# Designing a helical minibinder for Lawsonella tRNA adenosine deaminase

An acidic surface built largely from loops poses a chemical problem: a binder must displace water from carboxylates, compensate for that loss and still fit the nonpolar groups between them. The target here is tRNA adenosine deaminase from Lawsonella, possibly a single domain of it, and the binder is a 67-residue minibinder with two helices. All structures and binding effects come from computation, not experiment.

Target sequence: MAKNYPQNNRLQNDYEDLRNVRPTGANPPENTTAAPSYGLAVARPDNIWRVTRLSADAFDNYRLFEDAVRSIRAEGVNFGILNRACEYFIIVRPGPNGTKLFVSDLDAALDDDFVIDALEDRGYETEIDEDWEGSWGIGDFNILEDLGLVESVLSVIVDDDESWADDQIMEIAETLGFDEELEQAVEI

Starting binder sequence: SVEDLSEEEREALLEEQRETLEEMREMFAEYFANYANATEEEQEEMREAFHRFKQIRKLYHRVLRSR

This is the structural model for those sequences.
């Protein structure tokens, strides 16, 4: 009989819970409508928000996404938001002194080559402190602060372990005032 | 202790957990697609399951990076 992890280790209980929660080898039900991934270009020409849904080709990798967002910057304030299948999001903001980057979920860096490449390109470490209880976000928390998204607000938004990435993006949009434009851009 | 596992046992455990996390991701994509049409009770269960998924993912990565 295999030895269990030490009983006084809270991680061992969580590990056992994982095995009990997983469906018994079955794939999702036949009617699986996967949450869509989408890339957005957000700009504010003449102080009026515009949200444009990008084609899938524009976010095949980090460099393509950065280039796509950069190509729109002549229309004023602009940045990109990439939603990865309801799980996490990335914000890319090109500028004259380099690109700012924010990733909502540090764990995503361990599983997504797009995010890994983006973090390494911007010089961010992907190491997680074992005692970390706060936000898993990483990058430039001030990425949209000049537009009204205070760093602490962004941190609170992404620290919500029960919210979908879509909900977190909507909260950002509501804070900055482009929630209607966002809804129209992601509506099918 | 956690470090009693042989390297082979550790690698097998990590591979099993990676597969489990991927299966959970597929399930949560479906939960998200159906969330708006679910009852309040079903929505609460989905949110609780999503929270647990994130905690298990944190555990997996902690184990992955331990030596």

Each design is made from the best one so far, the incumbent, and compared with it. All mutations are in the binder.

## The arginines facing target E87

R25L, in helix 1, is far inferior to the starting design by the score. Binder R25 packs against target E87 and forms a salt bridge with it, whereas the leucine design has no reliable pose. Leucine offers nonpolar surface but no charge, which suggests that the ion pair matters.

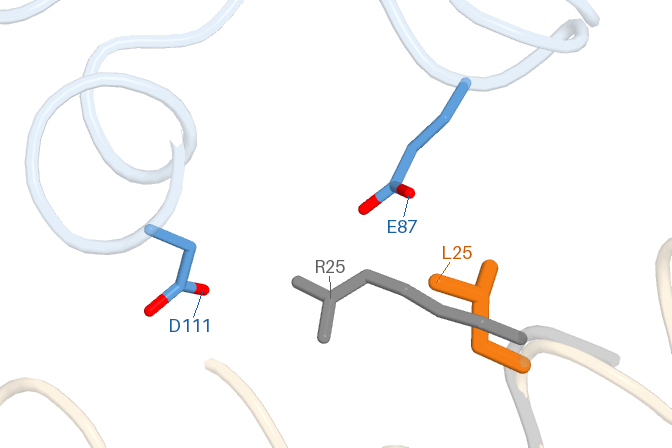
R25L near target E87 and D111, with the old side chain in gray, the new one in orange and target residues in blue. Dashes in these pictures mark polar contacts in a single prediction; the text counts only contacts that most of the models share.

R57A, in helix 2, also scores far below the start. Binder R57 forms salt bridges with target E87, D105 and D107, and with alanine the binder cannot be placed with confidence. The likely cause is that a methyl group leaves this acidic cluster without a partner.

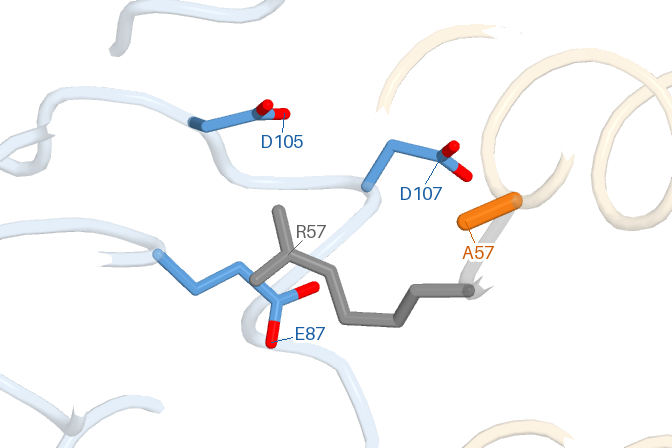
R57A with target E87, D105 and D107.

## The N-terminal loop and the edges of the interface

S6T is superior by the score and becomes the incumbent. Neither serine nor threonine at this loop position contacts the target consistently. The pose shifts, bringing binder M24 onto target P23 and binder Y60 onto target L18, while binder K54 loses its hydrogen bond to the backbone of target S163. The contacts do not reveal how the added methyl group causes this.

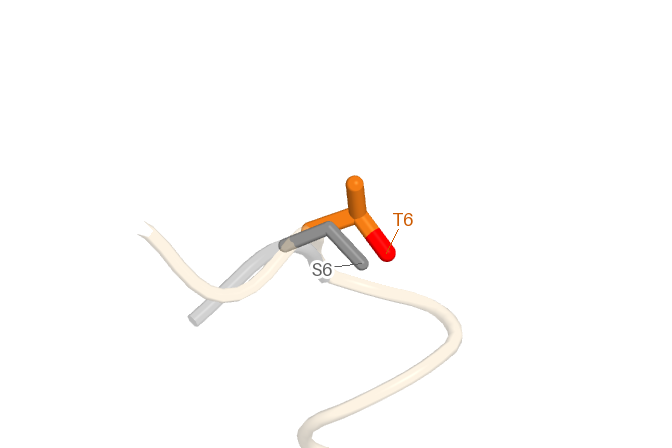
S6T, with no target residue close enough to be drawn.

A29E, in helix 1, is markedly inferior to the S6T incumbent. Binder A29 lies against target A34 and A35, and no dependable pose emerges with glutamate. A longer, charged side chain probably fits poorly in this close, nonpolar contact.

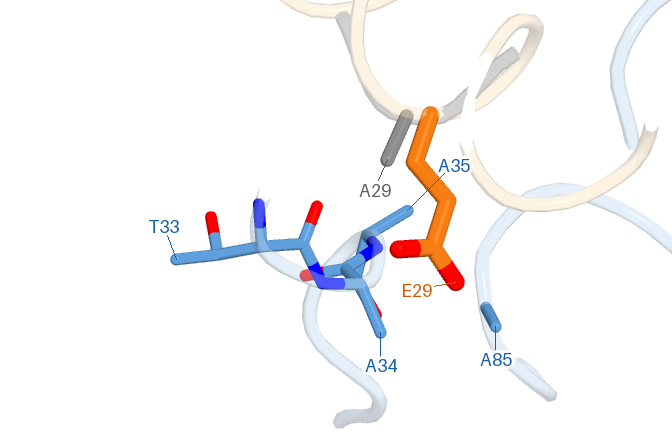
A29E with target T33, A34, A35 and A85.

With V63Y, near the end of helix 2, the design is inferior by the score. Valine packs against target D14 and Y15, whereas tyrosine meets target L11 in a shifted pose. Other contacts rearrange, and binder L5 leaves target Y15. The larger ring may not fit where valine sits.

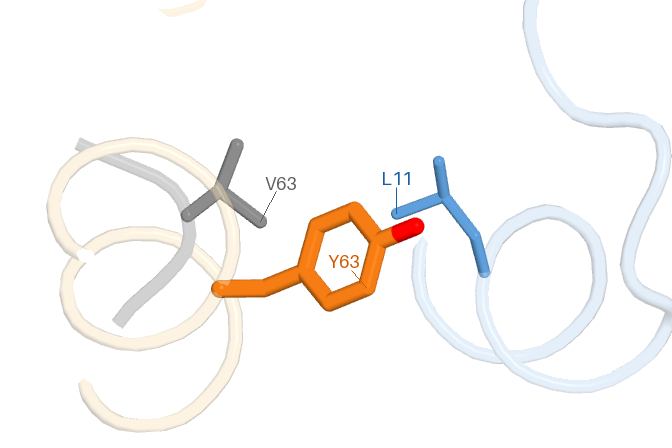
V63Y with target L11.

I56Q scores about level with the incumbent and is not retained. Both side chains pack against target V21 from helix 2, so this contact appears to tolerate a polar amide. Elsewhere, changes go both ways: binder K54 regains its hydrogen bond to the target S163 backbone, while binder Y60 leaves target L18.

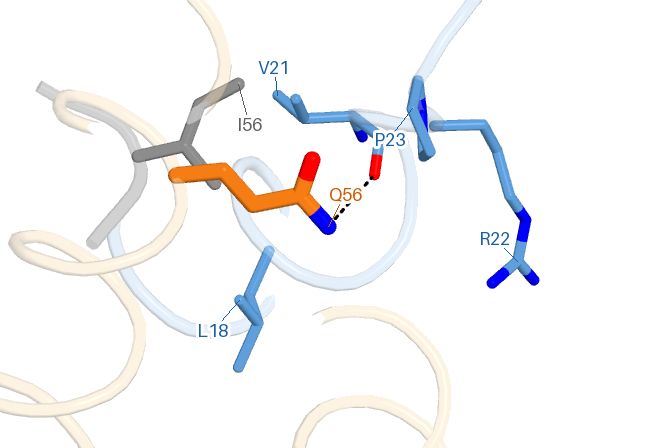
I56Q with target L18, V21, R22 and P23.

E23D, which shortens an acidic side chain in helix 1, gives an inferior score. Glutamate only grazes target P28, and aspartate only grazes target R22. The pose shifts, with binder M24 moving from target P23 to L18. Such marginal contacts explain little, although aspartate's lower helix propensity could contribute.

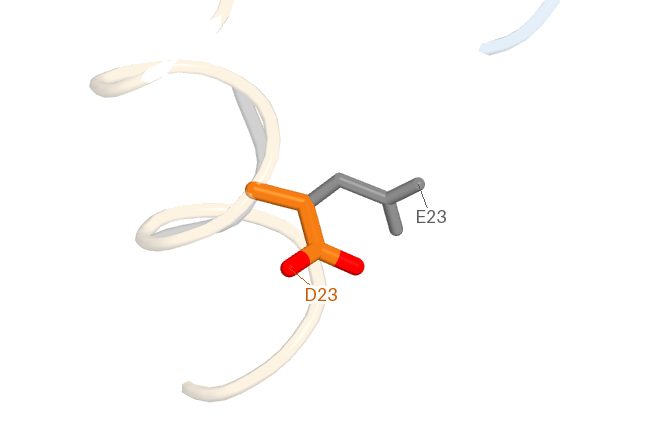
E23D, with no target residue close enough to be drawn.

## The helix faces and the target's acidic loops

The combination E23A/R47Y/K58Y/L59F is far inferior by the score. In the incumbent, binder R47 rests against target E162 and binder L59 against target D14, D17 and L18, while binder E23 and K58 make only glancing contacts. The new design yields no trustworthy pose. Removing positive charges and adding aromatic bulk could both be costly, but the effects cannot be separated.

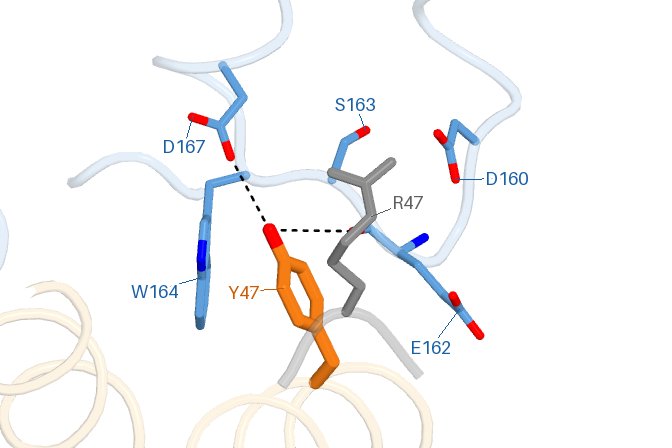
R47Y with target D160, E162, S163, W164 and D167.

R57H falls far below the incumbent in score. Arginine here bridges target E87, D105 and D107 and packs on A108, but the histidine design cannot be positioned reliably. Histidine is shorter and mostly neutral, so this result and R57A together suggest that the cluster needs both reach and positive charge.

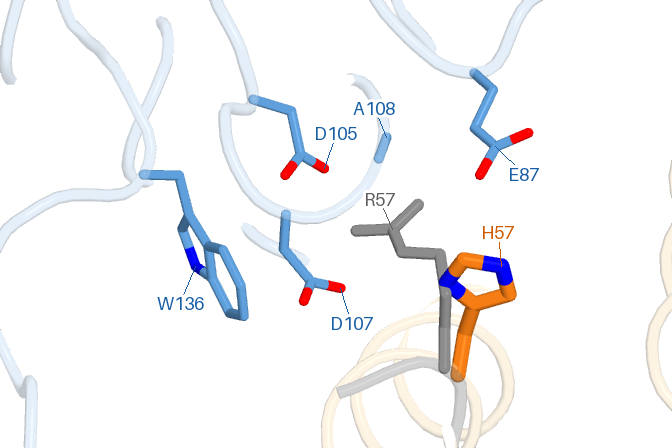
R57H with target E87, D105, D107, A108 and W136.

M24F/R25M/M27I/L59R is likewise much inferior. It alters the contact of binder M24 with target P23, the marginally involved binder M27 and the packing of binder L59, and it removes the salt bridge from binder R25 to target E87. The resulting pose is uncertain. Losing that bridge is a plausible cause, given R25L, but is not isolated here.

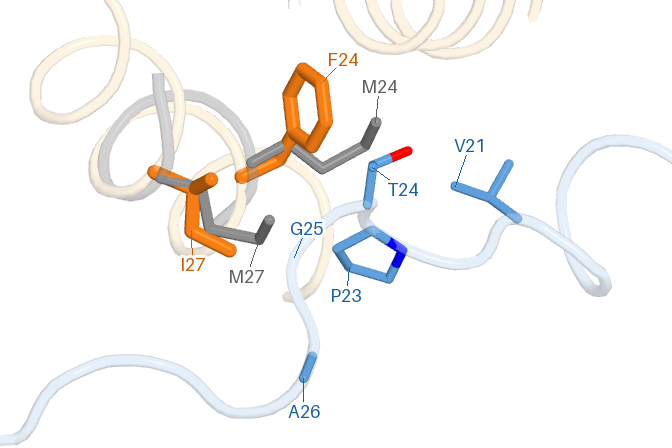
M27I and M24F with target V21, P23, T24, G25 and A26.

By the score, K54E is far inferior to the incumbent. Binder K54, in helix 2, packs against target D161, and the glutamate design has no well-defined pose. Reversing the charge beside the acidic target stretch D160 to E162 would be expected to cause repulsion.

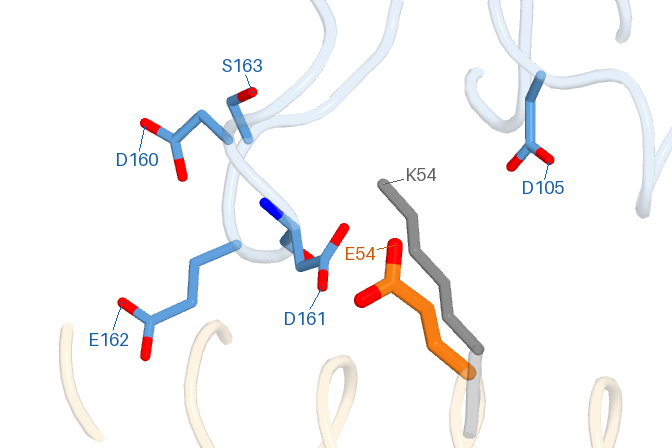
K54E with target D105, D160, D161, E162 and S163.

K54R keeps the positive charge and is far inferior too. It replaces the same contact with target D161 and again leaves the binder's placement uncertain. Charge alone therefore cannot explain this position, and the broad guanidinium group may not fit where lysine's compact amine does.

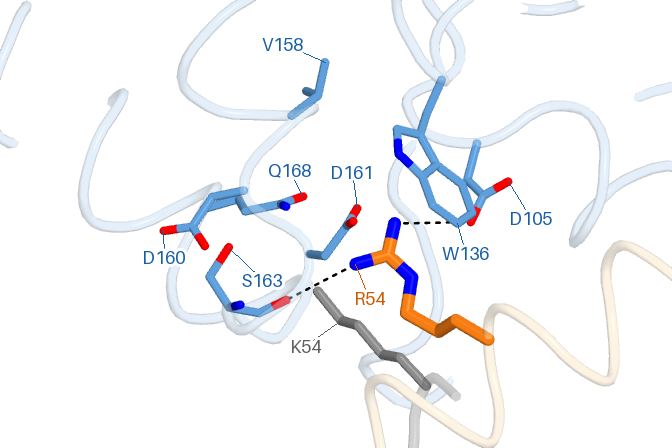
K54R with target D105, W136, D160, D161 and S163.

## Helix 1 and the surface around target W164

Q17G is far superior by the score and replaces the incumbent, carrying S6T with it. Glutamine packs against target L18, whereas glycine only brushes target Y15. In the shifted pose, binder F50 gains packing on target E87 and binder K58 a hydrogen bond to the target W132 backbone, while contacts with target A35, E162 and D166 are lost. Glycine usually destabilizes a helix, but removing this side chain may let the binder settle more favorably.

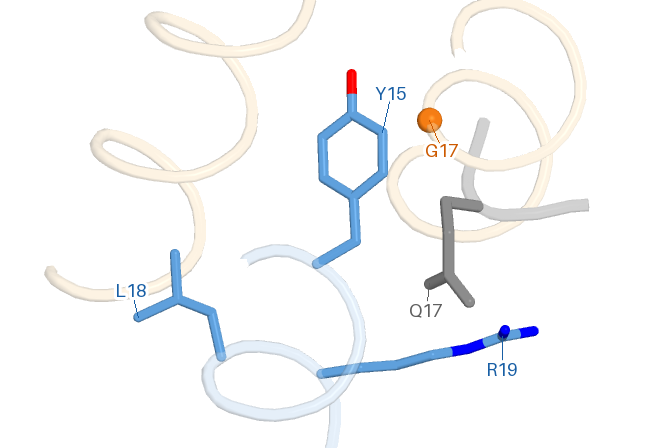
Q17G with target Y15, L18 and R19.

Against this incumbent, R25H/F32Y/A49Y/L59M scores as far inferior. Binder Y32 keeps the phenylalanine's packing and adds a hydrogen bond to target D166, binder Y49 reaches target V21, and binder M59 adds target L18. However, binder H25 offers target E87 a hydrogen bond in place of the salt bridge, and binder K54 and H61 lose hydrogen bonds to the target D161 backbone and target D111, respectively. These losses may outweigh the gains, though no single mutation can be blamed.

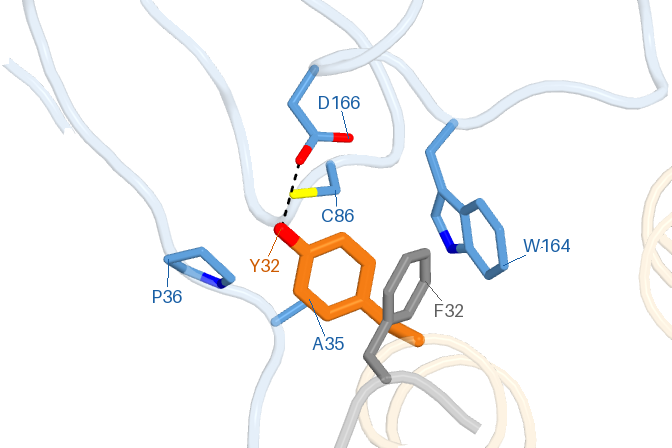
F32Y with target A35, P36, C86, W164 and D166.

M27E/F32H/Y35K/K58L earns a superior score, and all four mutations are carried forward. Binder Y35 has no steady contact in the preceding incumbent, whereas K35 forms salt bridges with target D166 and D167. Binder H32 preserves the ring packing against target A35, P36, C86 and W164, and binder E27 only skims target P23, where methionine packs.

At binder position 58, leucine gives up lysine's hydrogen bond to the target W132 backbone, but packs on target W136 and hydrogen-bonds to target D107 through its own backbone. The new salt bridges and tryptophan packing both suit this surface chemically, but their individual contributions are unknown.

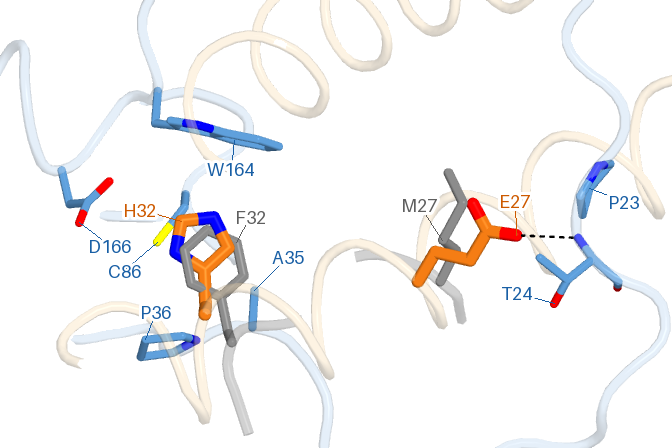
F32H and M27E with target P23, T24, A35, P36, C86, W164 and D166.

## The contact with target D161

K54I is far inferior by the score. In the incumbent, binder K54 hydrogen-bonds to the backbone of target D161. The branched, nonpolar isoleucine side chain cannot do so, and no credible pose results. Together with K54E and K54R, this suggests a need for lysine's particular combination of shape, charge and hydrogen bonding.

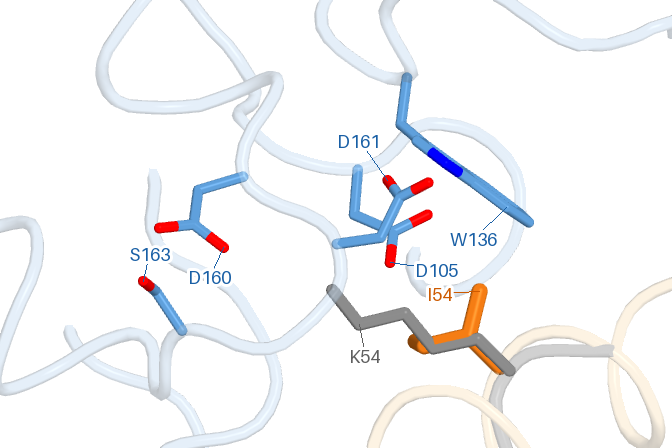
K54I with target D105, W136, D160, D161 and S163.

## The resulting interface

The best design overall is S6T/Q17G/M27E/F32H/Y35K/K58L. It is far superior to the start by the score, and its interface is predicted with confidence.

Final binder sequence: SVEDLTEEEREALLEEGRETLEEMREEFAEYHANKANATEEEQEEMREAFHRFKQIRLLYHRVLRSR

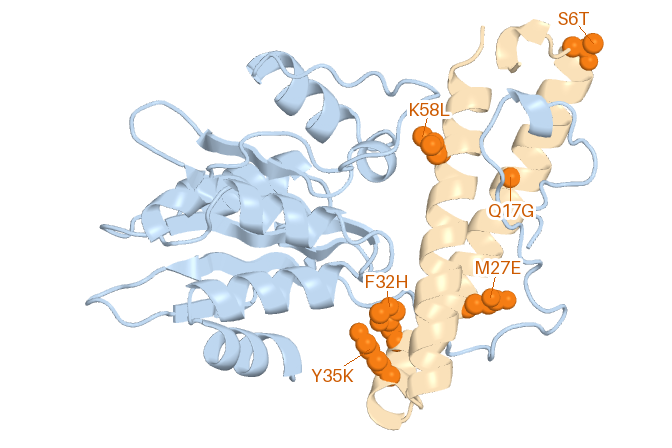
The final complex, with the target in pale blue, the binder in pale orange and side chains that differ from the start as orange spheres.

The predictions favor specific basic side chains at the center of the binder's interface: R25 facing target E87, R57 spanning target E87, D105 and D107, and K54 at the backbone of target D161. Every design that replaces one of these is far inferior, even when arginine stands in for lysine.

Around them, the favored design places binder F28, Y31, H32 and F50 against target W164, and binder H61 within hydrogen-bonding reach of target D107 and D111. Lysine at binder position 35, facing target D166 and D167, and leucine at 58, on target W136, are supported only as part of a combination. The predictions also favor small residues at binder positions 17 and 29, glycine and alanine respectively, and threonine at 6, while position 56 accepts isoleucine or glutamine. They argue against glutamate at binder position 29 or 54, aspartate at 23, tyrosine at 63, and giving up the central charged contacts for extra packing.